Mutating a nanobody against the quinol monooxygenase YgiN

An arginine on a β-strand is the most distinctive residue of this site on YgiN, a bacterial quinol monooxygenase. The starting nanobody met it in three ways, pairing with its charge, packing against it and hydrogen bonding to its backbone. Beside that strand lay a helix with a largely hydrophobic face. All the structures and outcomes here were computed, and none was measured.

Target sequence: MLIVTGTIELDEDSVAPAREAARVMMEETRREDGCLTYEFAQVIGTETRFRIYEEWRDRAALEAHFATPHMATFRAALAGLNVVSRRLVTISDGRIEPL

Starting nanobody: QVQLVESGGGLVQAGDSLRLSCAASGRTFSGYDVAWFRQAPGKEREFVAAIIWRGGFTYYADSVRGRFTISKDNAKNTVNLRMNSLKSEDTAIYYCAAVNPTRTYSLRKAKDYDYWGQGTQVTVSS

Predicted starting complex, target first:
């Protein structure tokens, strides 16, 4: 299992169109066979900072995700927007246990 | 270590197109985010375009949006900038830059990029 996680900051004018593009992206991505979790969340107390959290069955599922038509649509939507800063990483080899 | 080399610059007429290339040696671009910056005489380096290697997201300065296209070529290990509808205001030295995306960085700030090429001159005459 792979985790993809991080943050992205947008300028103010990019927030509304990014939220709409992300809504569609999340709906389509959650239908992918290897997608376990897929969330874009706005950070409480901010208007422009977003937390990204994804869980993928394996690396092959993640690579297949990059080739989907909805990913191509999402790339096009974000190309018109102003991303201020980002950090996005993969985490592998994690154990999942009850808290 | 990543070493970056730009190519494809030259003298062109306004309205022409030009294609810049940035090659990496020592390591692949895989795992780096890459940007083009430019610097006109007497001005500070300014952001032109960026590509996020994983996922292929692209970002542009407003002054070039719709005219320039950044892309990557995994097989050649290059990042390219196709520049259409060139204007005299596009005259500058164009620099390729790269950053390790495992830390937070500002896409549009030259100071946040770790590796730089030596630049290639683009001159657009009227």
């Amino acid at each position: 299992m792979l985790i993809v996680t991080g943050t992205i900051e947008l300028d103010e004018d990019s927030v509304a169109p990014a939220r709409e593009a992300a809504r569609v992206m999340m709906e389509e991505t959650r239908r992918e066979d290897g997608c376990l979790t897929y969330e874009f969340a706005q950070v409480i107390g901010t208007e422009t900072r977003f937390r990204i959290y994804e869980e993928w069955r394996d690396r092959a599922a993640l690579e297949a995700h990059f080739a989907t038509p909805h990913m191509a649509t999402f790339r096009a939507a974000l190309a018109g927007l102003n991303v201020v800063s980002r950090r996005l990483v993969t985490i592998s080899d994690g154990r999942i246990e009850p808290l | 270590q990543v070493q970056l080399v730009e190519s494809g610059g030259g003298l062109v007429q306004a309205g022409d197109s030009l294609r810049l290339s940035c090659a990496a040696s020592g390591r692949t671009f895989s795992g780096y985010d890459v940007a083009w910056f430019r610097q006109a005489p007497g001005k500070e380096r300014e952001f032109v375009a960026a590509i996020i290697w994983r996922g292929g997201f692209t970002y542009y300065a407003d002054s070039v949006r719709g005219r320039f296209t950044i892309s990557k070529d995994n097989a050649k290990n290059t990042v390219n900038l196709r520049m259409n509808s060139l204007k005299s205001e596009d005259t500058a030295i164009y620099y390729c830059a790269a950053v390790n995306p495992t830390r937070t960085y500002s896409l549009r700030k030259a100071k946040d990029y770790d590796y730089w090429g030596q630049g290639t001159q683009v001159t657009v005459s009227s």

Numbering runs sequentially along each chain and does not follow an antibody scheme. The arginine was target Arg86, which formed a salt bridge with binder Asp33 in CDR1. CDR2 covered the helix, while CDR3 ran along the strand. Each design was made from the best one so far, called the parent, and compared with it. All mutations are in the binder.

The first design combined F57W in CDR2 with Y105L in CDR3, and it ranked worse than the start. Binder Phe57 had rested against target Met71, Phe74, Arg75 and Leu78, while binder Tyr105 had lain against target Arg86 and paired with its backbone. The variant could not be placed reliably. An oversized indole or the loss of the tyrosine ring could have been responsible.

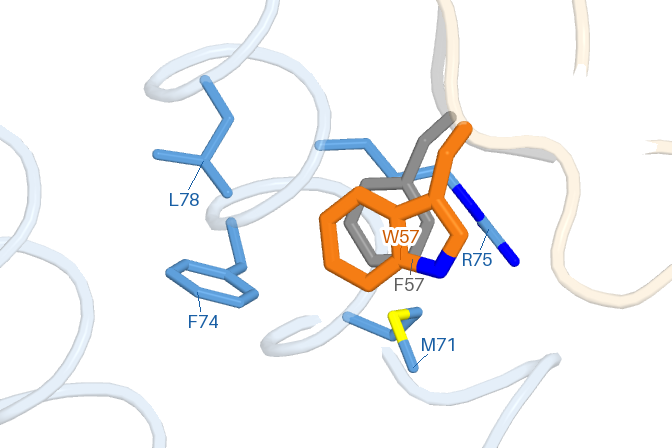
F57W beside target Met71, Phe74, Arg75 and Leu78, with the old side chain in gray, the new one in orange and target residues in blue. Here and below, any dashes link polar atoms that lie close in one sampled model; only those that persist from model to model count as bonds in the text.

G55S, in CDR2, scored above the start and became the parent. Serine kept the backbone hydrogen bond that glycine had made to target Arg75 and added a contact with target Phe66. A small side chain probably filled some spare room without displacing the loop.

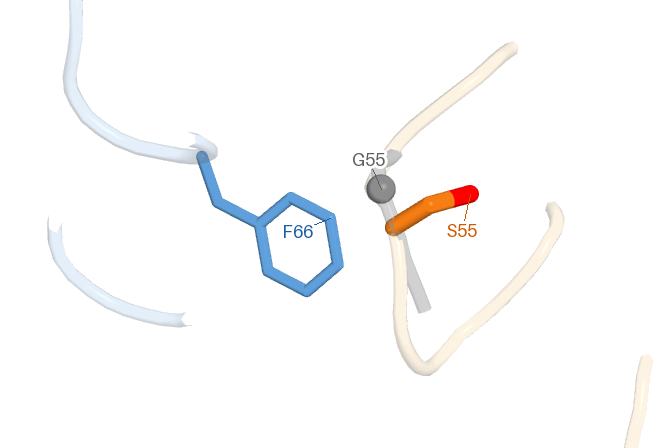
G55S next to target Phe66.

With G56E in CDR2 and R108Y in CDR3, predicted binding was far weaker. Binder Gly56 had only grazed target Arg75, but binder Arg108 had hydrogen bonded to target Asn82 and the backbone of Leu81 and Val83. No dependable complex emerged. Tyrosine cannot reproduce arginine's fan of hydrogen bond donors, although the glutamate may have contributed too.

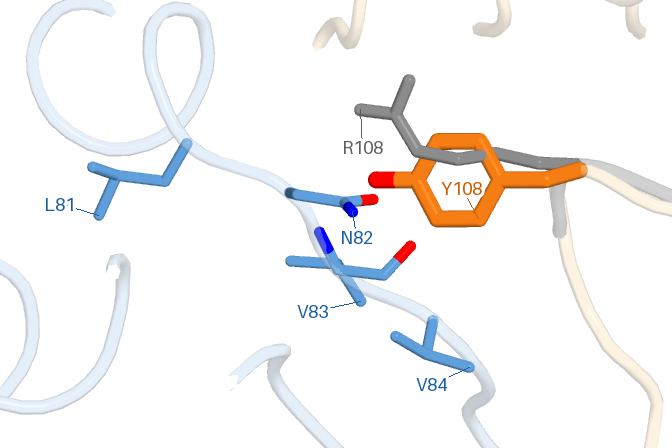
R108Y laid onto the parent's pose, with target Leu81, Asn82, Val83 and Val84.

R108E alone was predicted to be strongly deleterious, and the binding mode was again uncertain. Backbone carbonyls in a loop like the one around target Asn82 need donors. Glutamate offers only acceptors and a negative charge, which likely made it a poor partner.

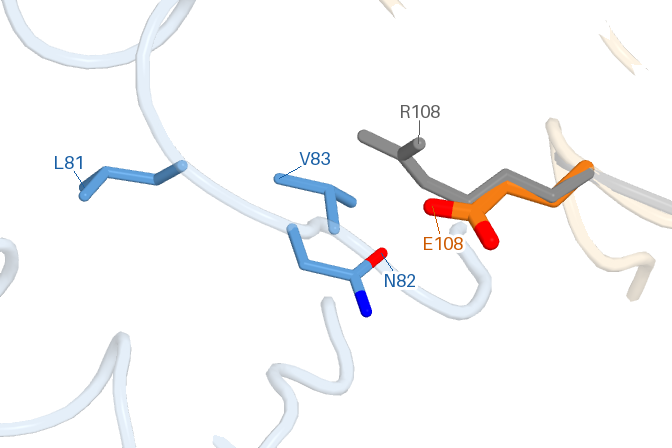
R108E superposed on the parent's pose, near target Leu81, Asn82 and Val83.

Pairing S55R with the CDR3 mutation T102S gave a design that ranked far worse. In the parent, Ser55 touched target Phe66, and the backbone of Thr102 bonded to target Arg87. There was no trustworthy pose to inspect, but arginine may have been too long for the space that serine occupied.

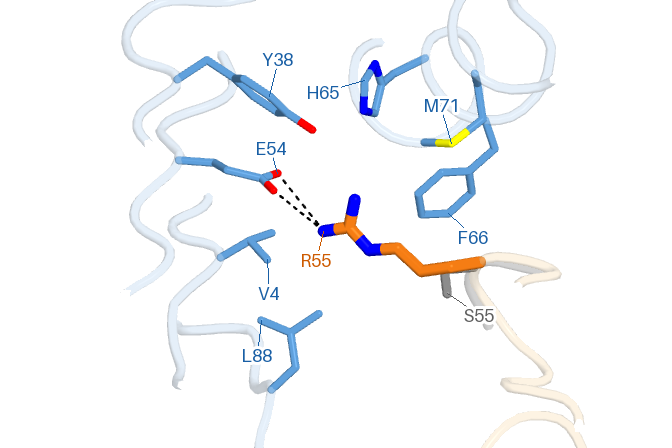
S55R among target residues including Glu54, Phe66, Met71 and Leu88.

S55Y with P101V, in CDR3, scored far below the parent. Binder Pro101 had only skimmed target Arg86, Arg87 and Leu88, though a proline can shape a loop while touching little. This complex was also unresolved, leaving both a looser CDR3 and crowding near target Phe66 as possible causes.

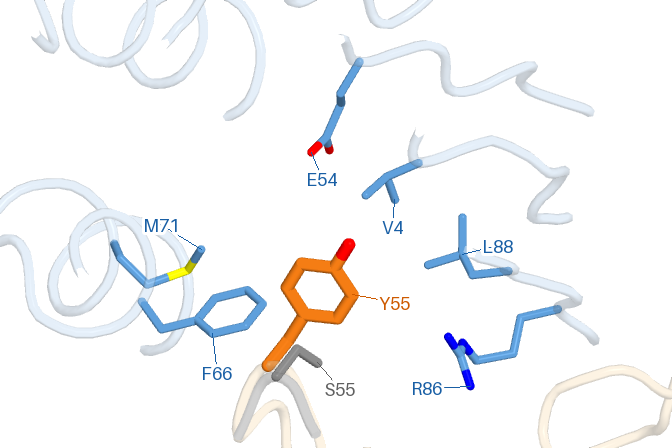
S55Y with target Val4, Phe66, Met71, Arg86 and Leu88 among its neighbours.

The modelled interaction got weaker with D33E and G56Y. The longer acid at binder position 33 still formed the salt bridge to target Arg86, and the new tyrosine lay against target Arg75. Binder Leu107 gained contact with target Val83, while binder Tyr59 lost target Leu78. These exchanges did not clearly explain the decline.

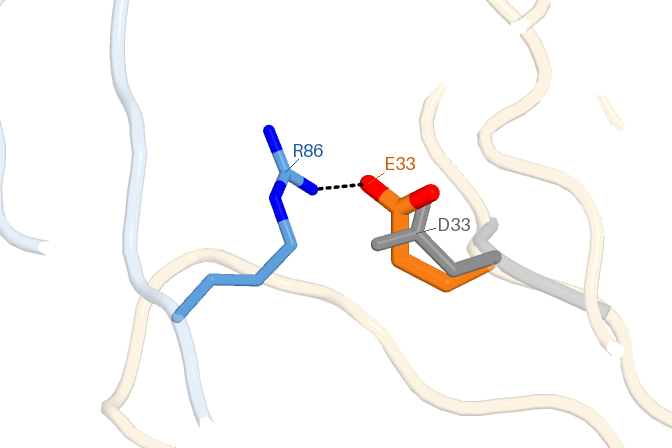
D33E opposite target Arg86.

G56D and T58Y, both in CDR2, made predicted binding far stronger. The old glycine and threonine had hardly reached the helix. Now binder Asp56 packed against target Arg75, and binder Tyr58 covered target Arg75 and Ala79. An aromatic ring suits the flat end and aliphatic stem of an arginine, and an acid complements its charge, so either mutation could have helped. Both joined G55S in the parent.

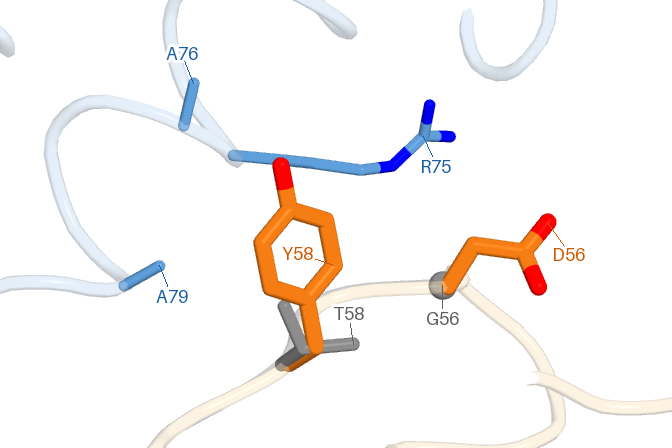
T58Y and G56D alongside target Arg75, Ala76 and Ala79.

A design carrying D56W and the CDR3 mutation S106N ranked far worse than this new parent. Tryptophan still contacted target Arg75. The asparagine touched target Val84 and bonded to its backbone, where serine had made only glancing contact, and binder Thr102 picked up target Val89. The added contacts did not account for the result, which may have reflected strain in one of the loops.

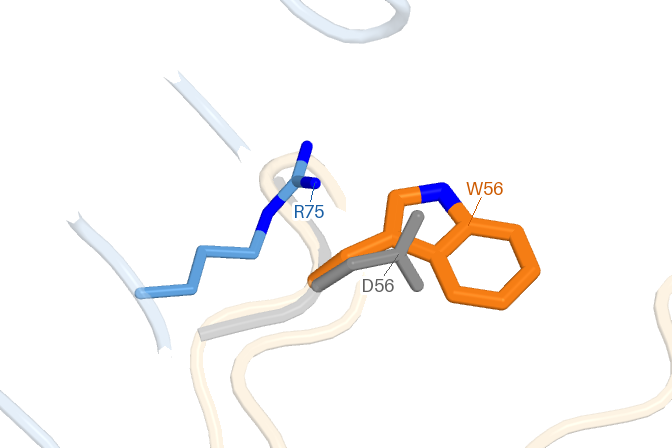
D56W beside target Arg75.

R108K was predicted to be neutral, and the parent kept its arginine. Lysine preserved the hydrogen bond to target Asn82 but gave up the packing against it. This suggested that a long, positively charged donor mattered more here than the exact shape of the side chain.

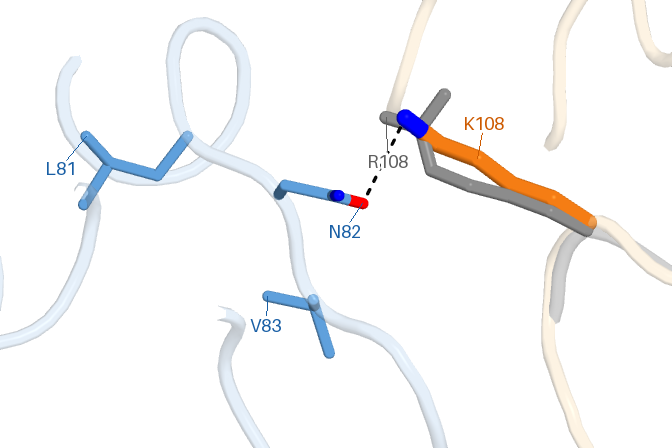
R108K near target Leu81, Asn82 and Val83.

With F57E, the modelled interaction got much weaker. Of target Met71, Phe74, Arg75 and Leu78, which had surrounded the ring, only Leu78 stayed in contact. Binder Thr102 gained target Val89, but that did not compensate. The likely cost was replacing a well-fitted hydrophobic group with a carboxylate that prefers water, even with arginines nearby.

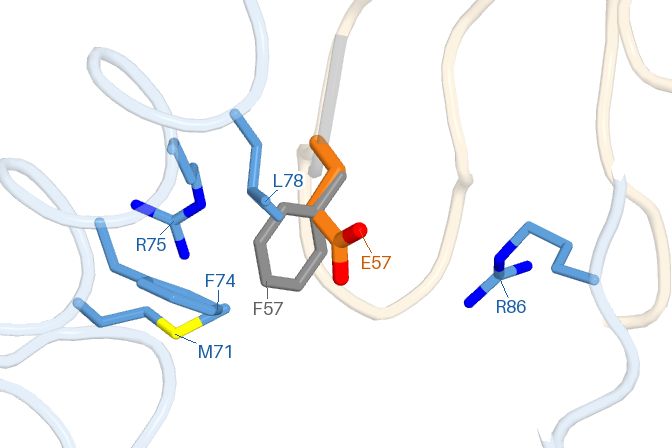
F57E with target Met71, Phe74, Arg75, Leu78 and Arg86.

I52T in CDR2, together with the reversion D56G, ranked better. Threonine packed against target Arg86 as isoleucine had, and the restored glycine traded aspartate's packing for a backbone hydrogen bond to target Arg75. Binder Thr102 and Leu107 also gained target Val89 and Ser85, respectively. A smaller, more polar neighbour may have suited Arg86, or glycine may have let the turn settle. The parent now carried I52T, G55S and T58Y.

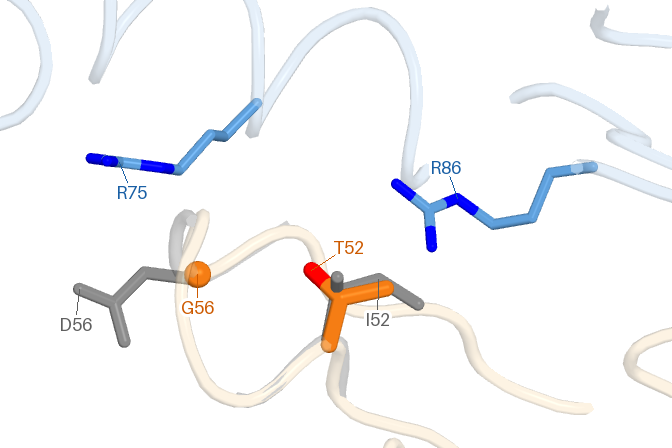
I52T and D56G with target Arg75 and Arg86.

R108F scored far below that parent. The hydrogen bond to target Asn82 disappeared, and the ring lay against target Pro17 and Ala77 instead. Next door, binder Leu107 lost its backbone pairing with target Val84 and its contacts with Val83 and Ser85. A hydrophobic residue here apparently drew this part of CDR3 away from the strand.

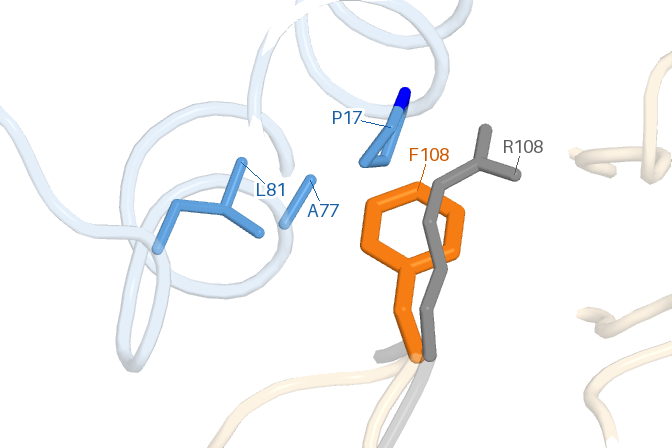
R108F with the parent laid onto the new pose, near target Pro17, Ala77 and Leu81.

Predicted binding was about the same after R54V in CDR2 and T104W in CDR3, and neither was kept. Valine removed a positive charge close to target Arg59 and touched target Phe66. Tryptophan spread over target Thr7, Ile8, Glu9, Ser85, Arg86 and Arg87, where threonine had merely brushed the strand. Both looked helpful structurally, so either their effects were small or they offset each other.

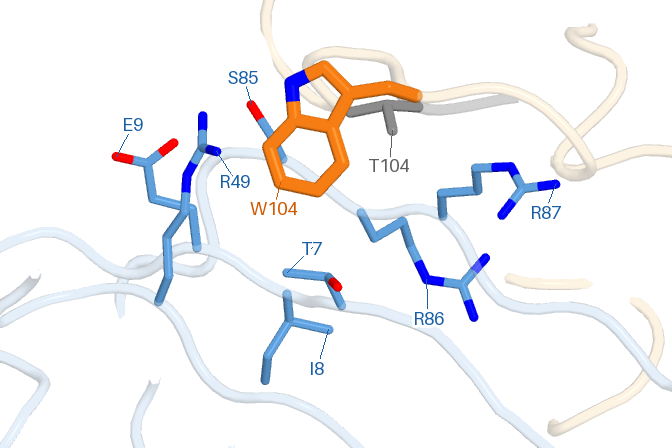
T104W with target Thr7, Ile8, Glu9, Arg49, Ser85, Arg86 and Arg87.

The reversion Y58T ranked far worse. Threonine lost the ring's packing on target Arg75 and Ala79, and binder Gly56 lost its hydrogen bond to Arg75. New contacts from binder Arg65 and Arg108 to the target stretch from Gly80 to Val83 did not make up for it. This single mutation isolated the value of Tyr58 and suggested that it had driven much of the earlier gain made alongside G56D.

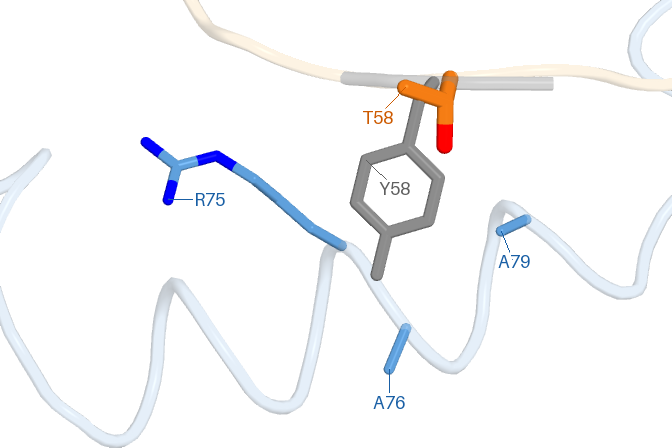
Y58T facing target Arg75, Ala76 and Ala79.

T102W plus L107V, both in CDR3, was predicted to be highly deleterious. The backbone hydrogen bonds to target Arg87 and Val84 survived. However, tryptophan lost threonine's contact with target Val89, and valine kept target Arg86 but no longer packed on Val83 or Ser85. Backbone pairing seemed to need side-chain fit as well, though the cost could not be assigned to one mutation.

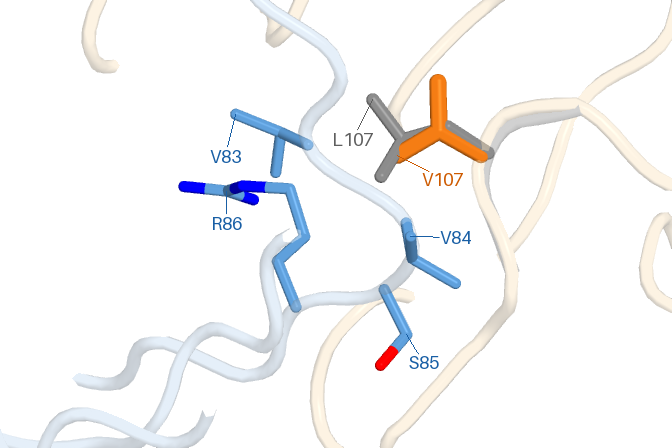
L107V along target Val83, Val84, Ser85 and Arg86.

Y58F scored below the parent. The ring still covered target Arg75 and Ala79, and binder Arg65 gained target Gly80, so the contacts offered no clear cause. Since the drop was smaller than with threonine, the ring probably supplied much of tyrosine's benefit, with the hydroxyl adding something further.

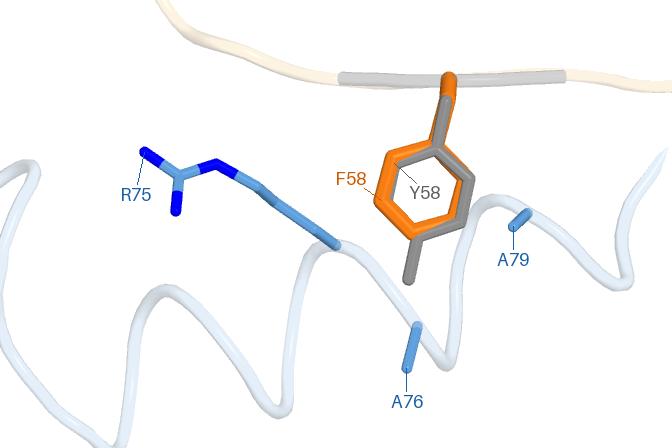
Y58F beside target Arg75, Ala76 and Ala79.

When S55F was combined with P101Y, predicted binding was much weaker. Phenylalanine kept the backbone bond to target Arg75 and reached target Val4 and Leu88 as well as Phe66, while the tyrosine scarcely met Leu88. Binder Thr104 gained target Arg87, and binder Leu107 lost target Ser85. Every large residue tried at position 55 had fared badly, but always alongside a second mutation, so a size limit remained an inference.

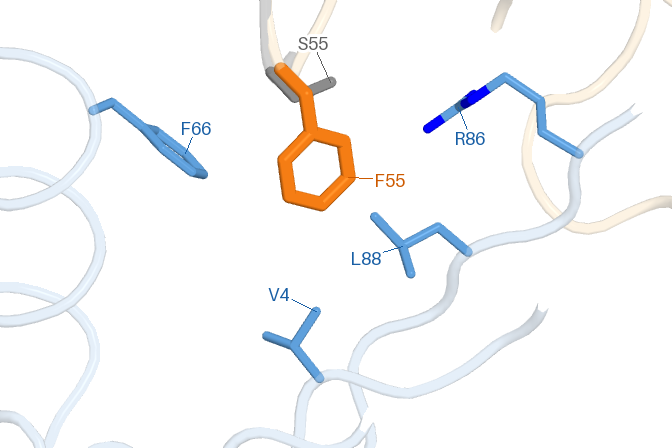
S55F among target Val4, Phe66, Arg86 and Leu88.

Y59P in CDR2 with T102S ranked far worse. Proline gave up tyrosine's contact with target Val83, and serine kept the backbone bond to target Arg87 but lost Val89. Binder Phe57 also lost target Met71, and binder Leu107 lost target Val83 and its pairing with Val84, whose backbone now bonded to binder Ser106. Such widespread changes would fit proline distorting the CDR2 strand, although T102S was never tested alone.

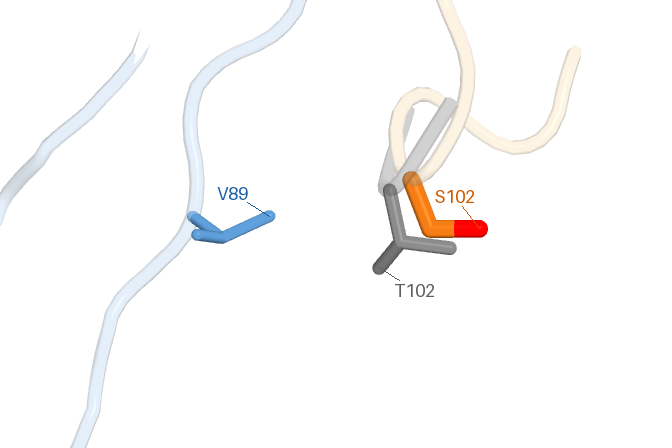
T102S next to target Val89.

The best design overall carried I52T, G55S and T58Y. It ranked far better than the start, and its interface was predicted with confidence.

Final nanobody: QVQLVESGGGLVQAGDSLRLSCAASGRTFSGYDVAWFRQAPGKEREFVAAITWRSGFYYYADSVRGRFTISKDNAKNTVNLRMNSLKSEDTAIYYCAAVNPTRTYSLRKAKDYDYWGQGTQVTVSS

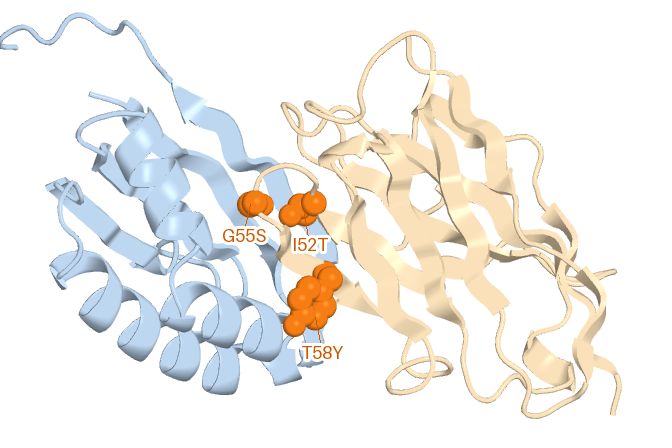
The whole final complex, with the target in pale blue, the binder in pale orange and the side chains changed by I52T, G55S and T58Y as orange spheres.

Against the target helix, the predictions favor two aromatic residues in the binder: Phe57 in the patch formed by target Met71, Phe74, Arg75 and Leu78, and Tyr58 over target Arg75 and Ala79. At the target's Asn82 loop, they favor a long, positively charged donor at binder position 108, either arginine or lysine. Single mutations support these choices, as they do serine over glycine at position 55, beside target Phe66. Glycine at 56 went well with them, offering its backbone to target Arg75.

Along the target strand, the evidence comes from paired mutations and is less specific. The favored arrangement surrounds target Arg86 with binder Asp33, Thr52 and Tyr105, keeps binder Tyr59 on target Val83, and uses binder Thr102 and Leu107 for both backbone hydrogen bonds and packing. The predictions argue against an acid at binder position 57, an acidic or aromatic residue at 108, and losing the ring at 58. More tentatively, they disfavor bulky residues at 55 and 56 and proline at 59. A larger side chain that simply touched more of the target was no guarantee of stronger predicted binding.